An isoleucine on a strand of the target offers its backbone to the binder for hydrogen bonding, beside a helical patch of valines and a glutamate. The target is AllS, an HTH-type transcriptional activator from Gammaproteobacteria, and the binder is a nanobody.

Target sequence: MKANSDELITFVTVVENGSFSRAAERLGQANSVVSRTVKKLENKLGVTLLNRTTRQISLTQEGKTISARCKRC

Starting nanobody: QVQLVESGGGSVQAGGSLRLSCAASGQTSSILGYGWFRQAPGKEREGVAALTTIFGTPYYADSVKGRFTVSLDNAKNTVYLQMNSLKPEDTALYYCAAQTGITEDKLKAEYYQYWGQGTQVTVSA

Structure prediction before any mutation:
Amino acid sequence: MKANSDELITFVTVVENGSFSRAAERLGQANSVVSRTVKKLENKLGVTLLNRTTRQISLTQEGKTISARCKRC
Amino acid sequence: QVQLVESGGGSVQAGGSLRLSCAASGQTSSILGYGWFRQAPGKEREGVAALTTIFGTPYYADSVKGRFTVSLDNAKNTVYLQMNSLKPEDTALYYCAAQTGITEDKLKAEYYQYWGQGTQVTVSA
Repeated sequence: MKANSDELITFVTVVENGSFSRAAERLGQANSVVSRTVKKLENKLGVTLLNRTTRQISLTQEGKTISARCKRC
Repeated sequence: QVQLVESGGGSVQAGGSLRLSCAASGQTSSILGYGWFRQAPGKEREGVAALTTIFGTPYYADSVKGRFTVSLDNAKNTVYLQMNSLKPEDTALYYCAAQTGITEDKLKAEYYQYWGQGTQVTVSA
């Protein structure tokens, strides 16, 4: 089973809002659920999409590609 | 690797308009957001407007909402700040900035890695 729409929406919401906690708030989910959903997506795809650094989220090239393809999700 | 060059500053009377431009060059594909910041003499630098590159979502400081518009021309890698209804309080050195990460607060200068040299905007009464 590959990525589903809920996992992609969760990932895009994290990217759009710049934080897991802000995305969790927008989605009405716990922070742990959002984090786990993004990890599940990455595991399904076999790639890393983002990294947390100091106070920001960076996107890998795969993360940028998927974000761009899901712009209209 | 990213260079930012601002232009379009100048002097204008209160109520007037100016359009600032910021041309980005170098590894522009790495940029995830642009911001406009300003610093008046004796004041701290403050965020004015920002825009994300993936979704084009704009963000504004309360002091400029409804008067300023940020936009991006992806083909030219150029970000704009349209400033309308200018007030003397808008007088400042305006900086363009770029970030390679995604952050919760788009108007915090500490989250921006690349900075232009600034362009002066002077609004006389």

All structures and outcomes here are predicted by models, and none has been checked by experiment. Numbering runs sequentially along each chain, with no antibody scheme, and residues belong to the binder unless marked as the target's.

At the start, Ile102 in CDR3 pairs its backbone with that strand residue, target Ile57, while Phe55 in CDR2 lies against the helical patch. Each candidate is made from the reference, the best design so far, and compared with it.

The first candidate has tryptophan in place of Tyr59 in CDR2 and serine in place of Gly101 in CDR3. The tyrosine grazes target Glu16, and the glycine target Gln56 and Ile57. Computed binding goes down. The nanobody has no reliable placement, and although added bulk is a possible cause, neither edit can be singled out.

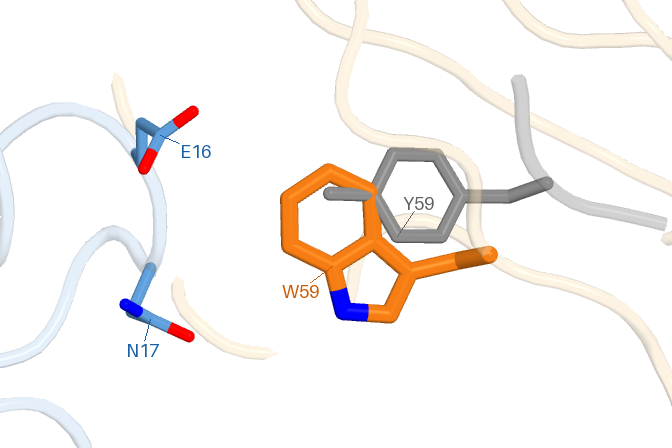
Tryptophan in place of Tyr59 near target Glu16 and Asn17, with the old side chain gray, the new one orange and target residues blue. The close-ups each come from a single predicted structure, whose polar contacts are dashed; the text goes by what most predictions agree on, which may be fewer bonds.

In CDR1, asparagine goes in place of Ser30, which lightly touches target Lys64. The edit is predicted to be harmless but no help, so it is not kept. Asn30 hydrogen-bonds to the lysine, perhaps gaining little over the bonds both would make with water.

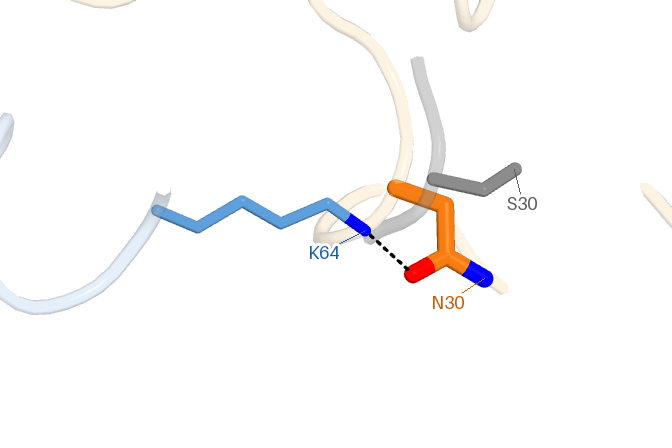
Asparagine in place of Ser30, beside target Lys64.

Asparagine in place of Gln113 shortens a CDR3 side chain that brushes target Gln56. Computed binding stays about level, and the reference stands. Asn113 makes no lasting contact, suggesting that the original touch contributes little.

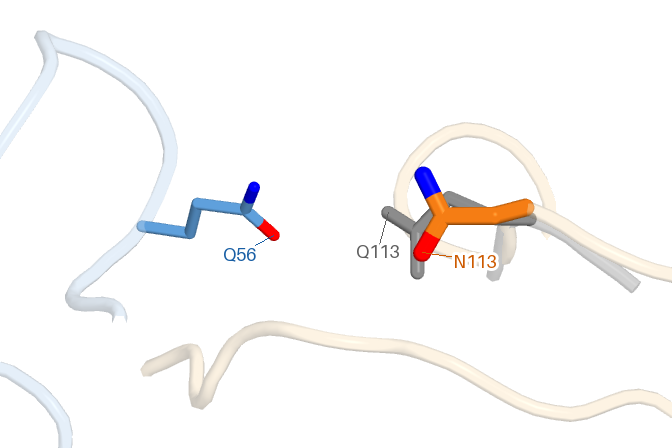
Asparagine in place of Gln113, near target Gln56.

Next comes tryptophan in place of Ser29, a CDR1 residue just within reach of target Lys64. The modelled interface is essentially unchanged, and the edit is dropped. The large ring also only skims the lysine, apparently finding no surface to cover.

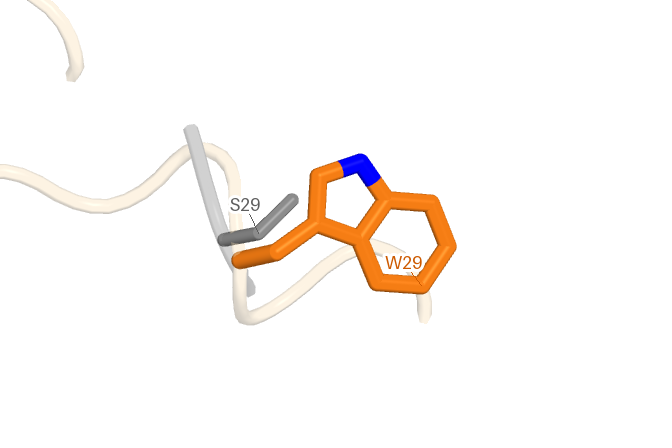
Tryptophan in place of Ser29, with no target residue close enough to draw.

Serine in place of Thr103 removes a methyl group from a CDR3 residue resting on target Gln56. The modelled interface improves, and this candidate becomes the reference. Ser103 only brushes target Asn17, Gly18, Arg55 and Gln56, but Lys106 gains a hydrogen bond to the backbone of target Glu16. The smaller residue may let the loop settle more favorably.

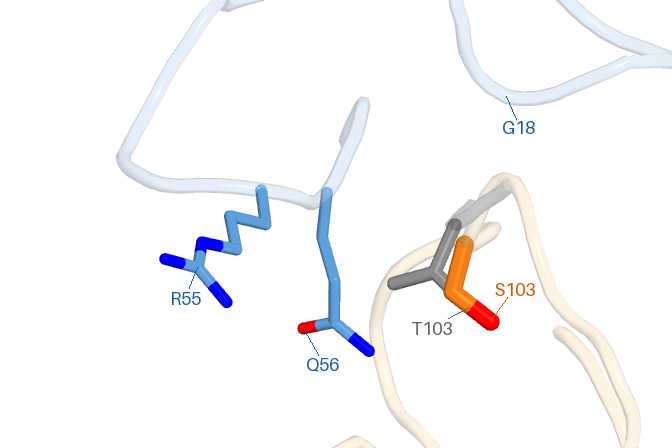
Serine in place of Thr103, among target Gly18, Arg55 and Gln56.

In this reference Gln113 hydrogen-bonds to target Gln56, and the next candidate has arginine in place of that binder glutamine. It is expected to bind about equally well and is set aside. Arg113 holds no steady contact, so the hydrogen bond seems dispensable.

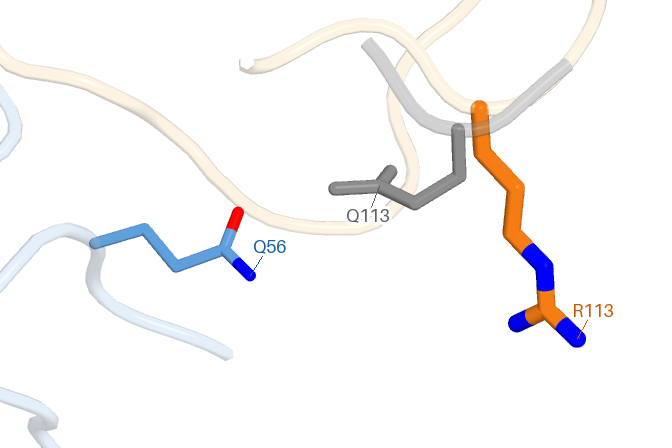
Arginine in place of Gln113, near target Gln56.

Two CDR3 edits come together: glutamate in place of Gly101 and asparagine in place of Tyr111. The glycine skims target residues 56 to 58, while the tyrosine lies against target Arg55 and has a backbone hydrogen bond with target Gln56. Computed binding goes down sharply, and the reference stays. No convincing bound arrangement emerges, which could reflect a charge crowded against the strand, the loss of the aromatic ring, or both.

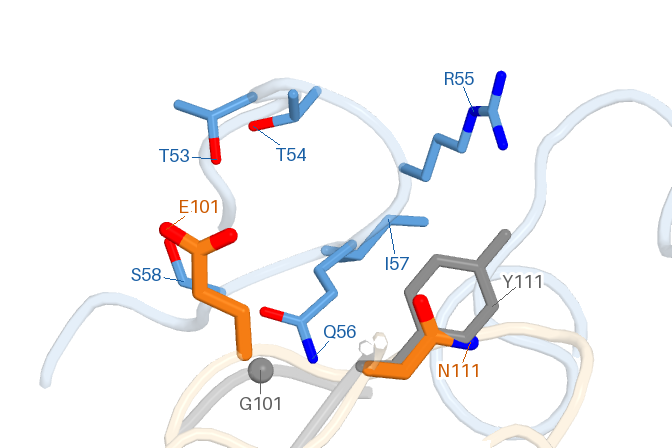
Glutamate in place of Gly101 and asparagine in place of Tyr111, overlaid on the reference pose by target residues 53 to 58.

Another pair puts tyrosine in place of Ser103, with its light contacts around target Gly18 and Gln56, and leucine in place of Lys106, which bonds to the backbone of target Glu16. This is predicted to be very harmful and is discarded. The binder's position becomes uncertain. Tyrosine may be too large here, and a leucine side chain cannot donate the lysine's hydrogen bond.

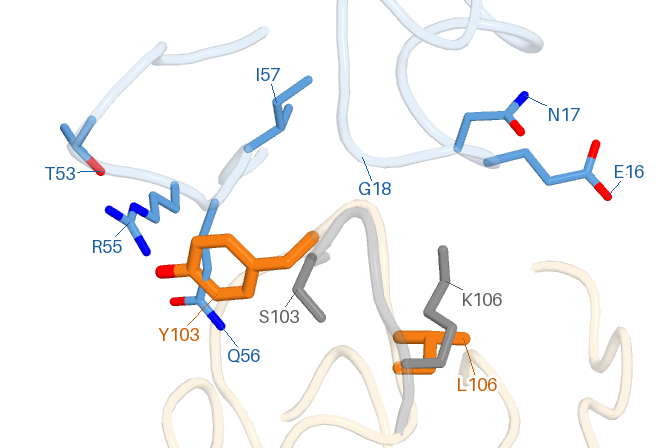
Tyrosine in place of Ser103 and leucine in place of Lys106, overlaid on the reference pose near target Glu16, Gly18 and Gln56.

Glutamate in place of Ile102 alters the residue that pairs with target Ile57 and covers target Val15 and Gly18. The candidate is expected to be a far weaker binder, so isoleucine stays. No dependable complex is modelled, probably because a carboxylate would have to shed its water against a nonpolar patch.

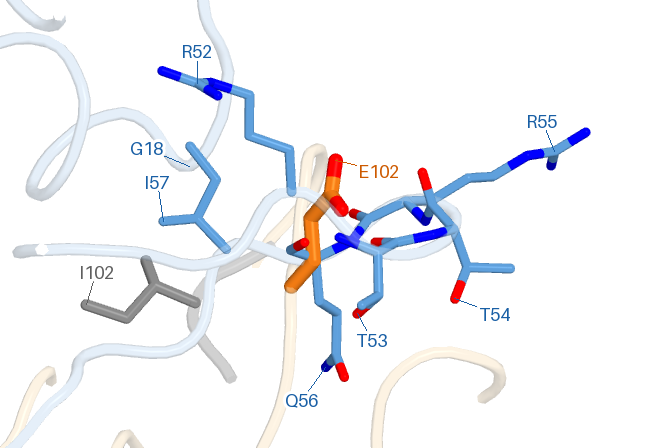
Glutamate in place of Ile102, overlaid on the reference pose near target Gly18, Gln56 and Ile57.

In CDR2, leucine goes in place of Phe55, whose ring sits on target Val12, Val15 and Glu16. Computed binding goes up, and the edit is carried forward. Leu55 still contacts target Val12 and Glu16 and adds a backbone hydrogen bond to the latter. Thr52 now touches and hydrogen-bonds to that glutamate, and Ile54 reaches target Val15, though Ser29 loses a backbone bond to target Lys64. A smaller hydrophobic group plausibly lets the whole loop draw closer.

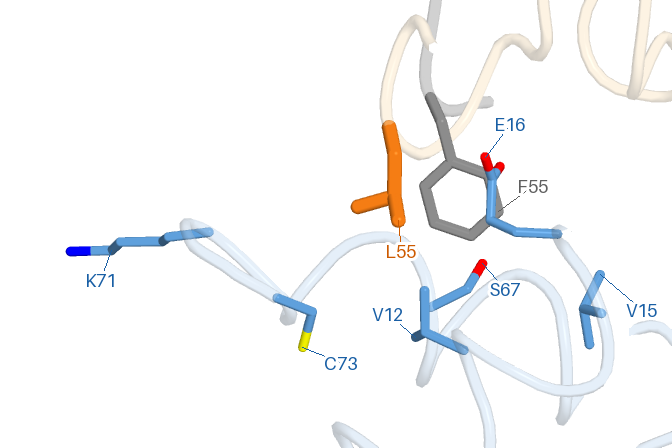
Leucine in place of Phe55, by target Val12, Val15 and Glu16.

The next candidate has alanine in place of Gly101, whose backbone bonds to target Gln56, and methionine in place of Ile102, now against target Val15, Glu16 and Gly18. Together they are predicted to be helpful, and both enter the reference. The backbone bonds to target Gln56 and Ile57 persist, Ala101 adds packing against target Gln56 and Ser58, and Met102 covers target Val15 and Gly18. Ser30 gains a hydrogen bond to target Lys64 as Gln113 loses its own to target Gln56. The pair may fill the space better, but their shares cannot be separated.

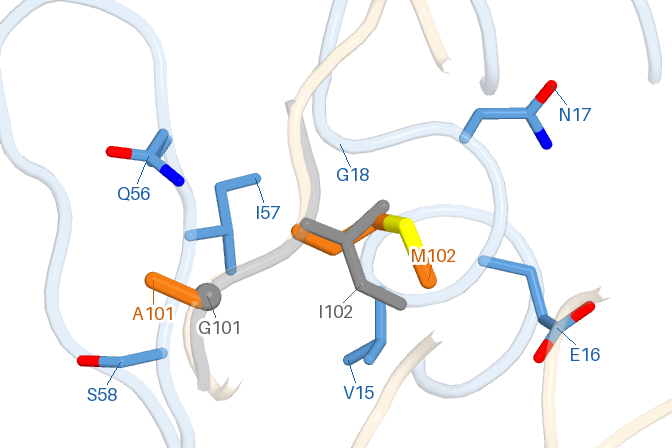
Alanine in place of Gly101 and methionine in place of Ile102, with target Val15, Gly18 and residues 56 to 58.

Aspartate in place of Ser30 brings a negative charge to the hydrogen-bond partner of target Lys64. Computed binding hardly moves, and serine remains. Asp30 forms a salt bridge with the lysine and Met102 reaches target Glu16, but the cost of stripping water from the charges may cancel any gain.

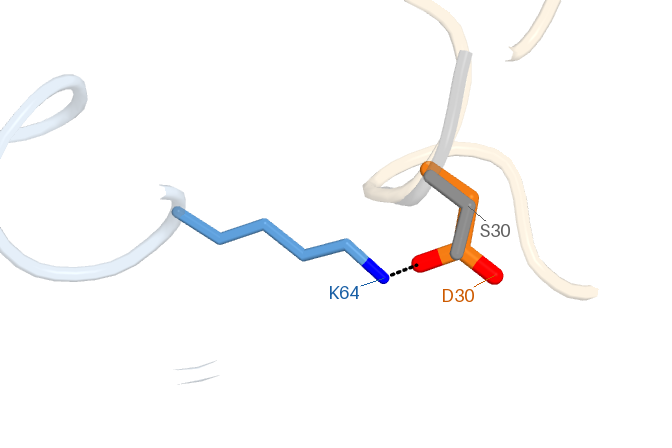
Aspartate in place of Ser30, beside target Lys64.

Tyrosine in place of Thr52 and serine in place of Lys106 change two residues that hydrogen-bond to target Glu16. The modelled interface deteriorates badly, and neither edit is kept. The nanobody cannot be placed with confidence. Tyrosine may crowd the glutamate, while serine is probably too short to reach its backbone.

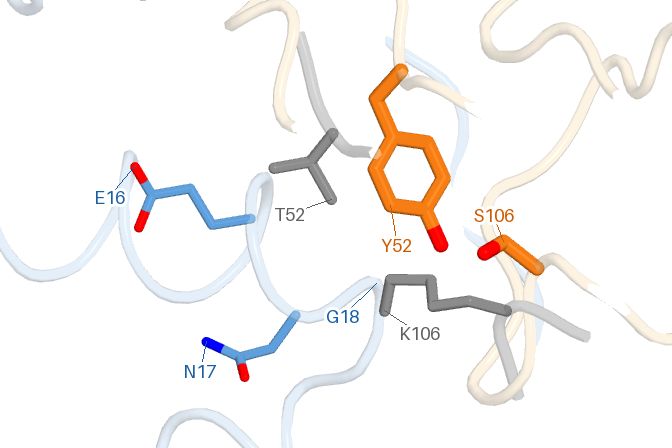
Tyrosine in place of Thr52 and serine in place of Lys106, near target Glu16, Asn17 and Gly18.

Isoleucine in place of Leu32 is paired with phenylalanine in place of Ala101. The CDR1 leucine contacts target Val15 and Leu59, and the alanine target Gln56 and Ser58. A much weaker binder is expected, so the reference holds. Ile32 keeps only the valine, and Phe101 finds no stable partner. Met102 gains packing on target Val14, Ile57 and Ser58 but loses its backbone pairing, while Ser30 lets go of target Lys64 and Tyr111 of target Arg55. The ring may push CDR3 out of register, though the CDR1 edit could contribute.

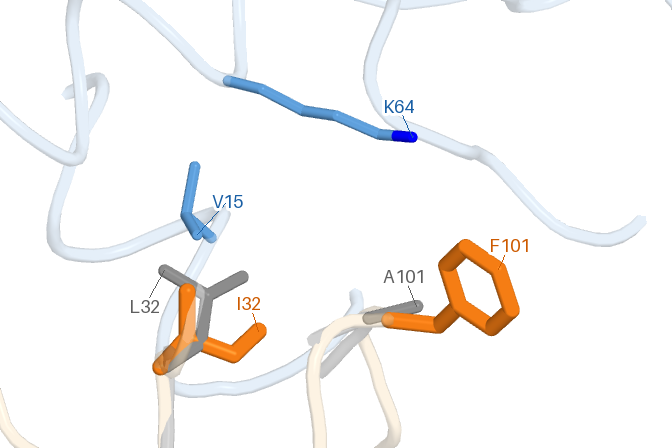
Isoleucine in place of Leu32 and phenylalanine in place of Ala101, with the reference overlaid on the new pose near target Val15 and Lys64.

Phenylalanine then goes in place of Leu32, on target Val15 and Leu59, along with glutamine in place of Ser103, which skirts target Gly18 and Gln56. Computed binding goes down steeply, and the pair is dropped. No trustworthy pose results. Both side chains grow, so either might overfill its space.

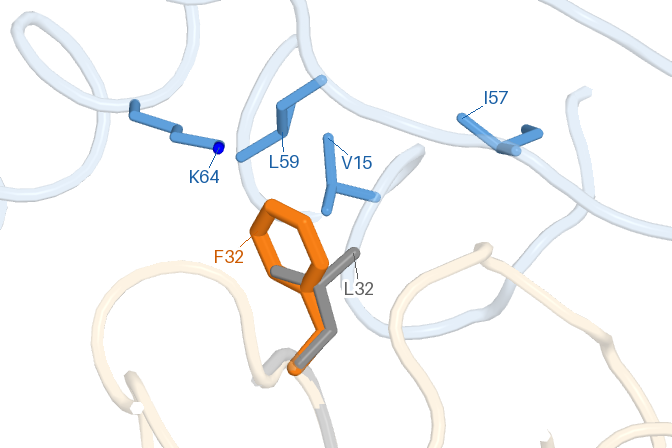
Phenylalanine in place of Leu32, overlaid on the reference pose by target Val15, Ile57, Leu59 and Lys64.

Histidine in place of Leu32 changes the same hydrophobic contact, this time with asparagine in place of Gln113, which grazes target Gln56. The combination is predicted to be very harmful and is not adopted. The binding mode is left unresolved. Since Asn113 alone is harmless in the starting design, suspicion falls on the polar histidine ring facing target Val15 and Leu59.

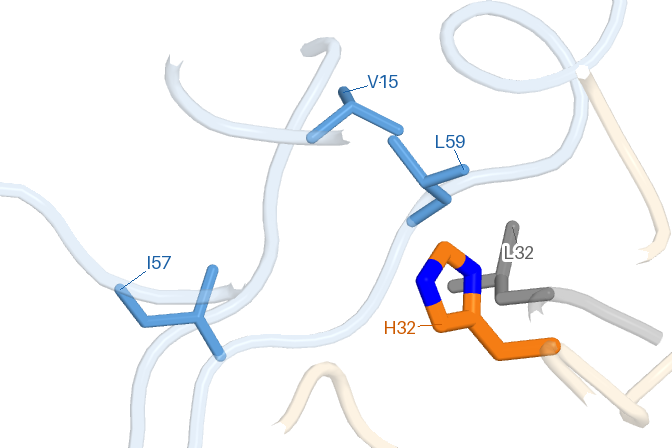
Histidine in place of Leu32, near target Val15, Ile57 and Leu59.

Aspartate in place of Gln113 puts an acid at the glancing contact with target Gln56. The modelled interface is about as good as before, and the reference is retained. Asp113 has no persistent contact, while Met102 picks up target Glu16. Position 113 appears to lie outside the working interface.

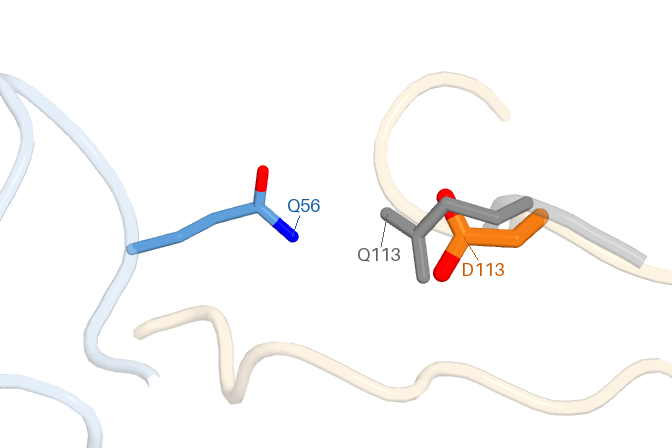
Aspartate in place of Gln113, near target Gln56.

Serine in place of Met102 and valine in place of Tyr111 shrink two CDR3 residues, the first lying on target Val15 and Gly18, the second on target Arg55 and Gln56. This candidate is expected to be a weaker binder and is not kept. Ser102 preserves the strand pairing and hydrogen-bonds to the backbone of target Val15, Glu16 and Gly18, and Thr53 gains a backbone bond to target Glu16. However, Val111 scarcely reaches target Gln56, Ile54 leaves target Ser67, and Ala101 leaves target Ser58. The added hydrogen bonds apparently do not repay the lost packing.

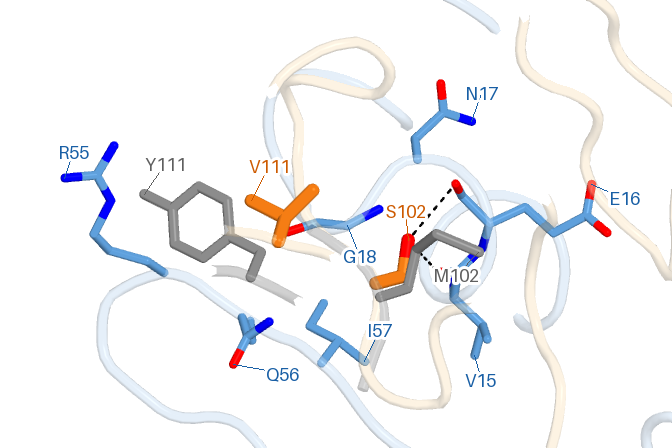
Serine in place of Met102 and valine in place of Tyr111, with target residues 15 to 18 and 55 to 57.

The best design overall carries Leu55, Ala101, Met102 and Ser103. Its interface is modelled with confidence, and it is expected to be a much stronger binder than the start.

Final nanobody: QVQLVESGGGSVQAGGSLRLSCAASGQTSSILGYGWFRQAPGKEREGVAALTTILGTPYYADSVKGRFTVSLDNAKNTVYLQMNSLKPEDTALYYCAAQTAMSEDKLKAEYYQYWGQGTQVTVSA

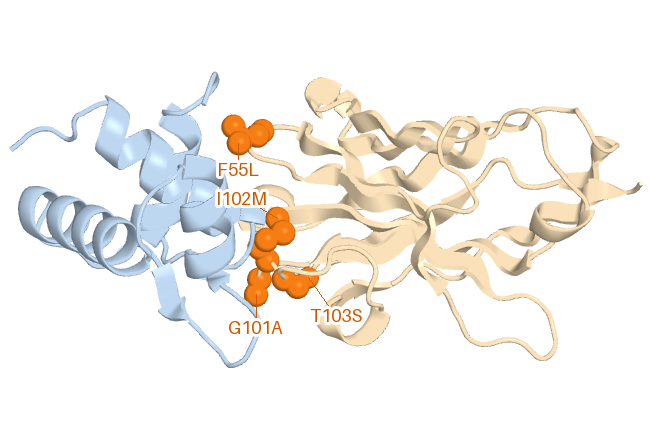
The final complex, with the target pale blue, the binder pale orange and side chains that differ from the start as orange spheres.

The predictions favor a binder that pairs its backbone with target Ile57 and covers the area around target Val15 with nonpolar side chains: methionine or isoleucine at 102, leucine at 32, and leucine rather than phenylalanine at 55, beside Ile54. They favor small neighbors for position 102, namely alanine at 101 and serine at 103. Around this core, Thr52 and Lys106 hydrogen-bond to target Glu16, Tyr111 lies on target Arg55 and Gln56, and the unedited Glu104 bonds to target Ser19.

The clearest thing to avoid is a negative charge at 102. Bulky residues at 52, 101 or 103, rings at 32, and the loss of Lys106 or Tyr111 also look unfavorable, though that evidence comes from paired edits. The edits at 29, 30 and 113 leave computed binding about the same, even when they add a hydrogen bond or salt bridge.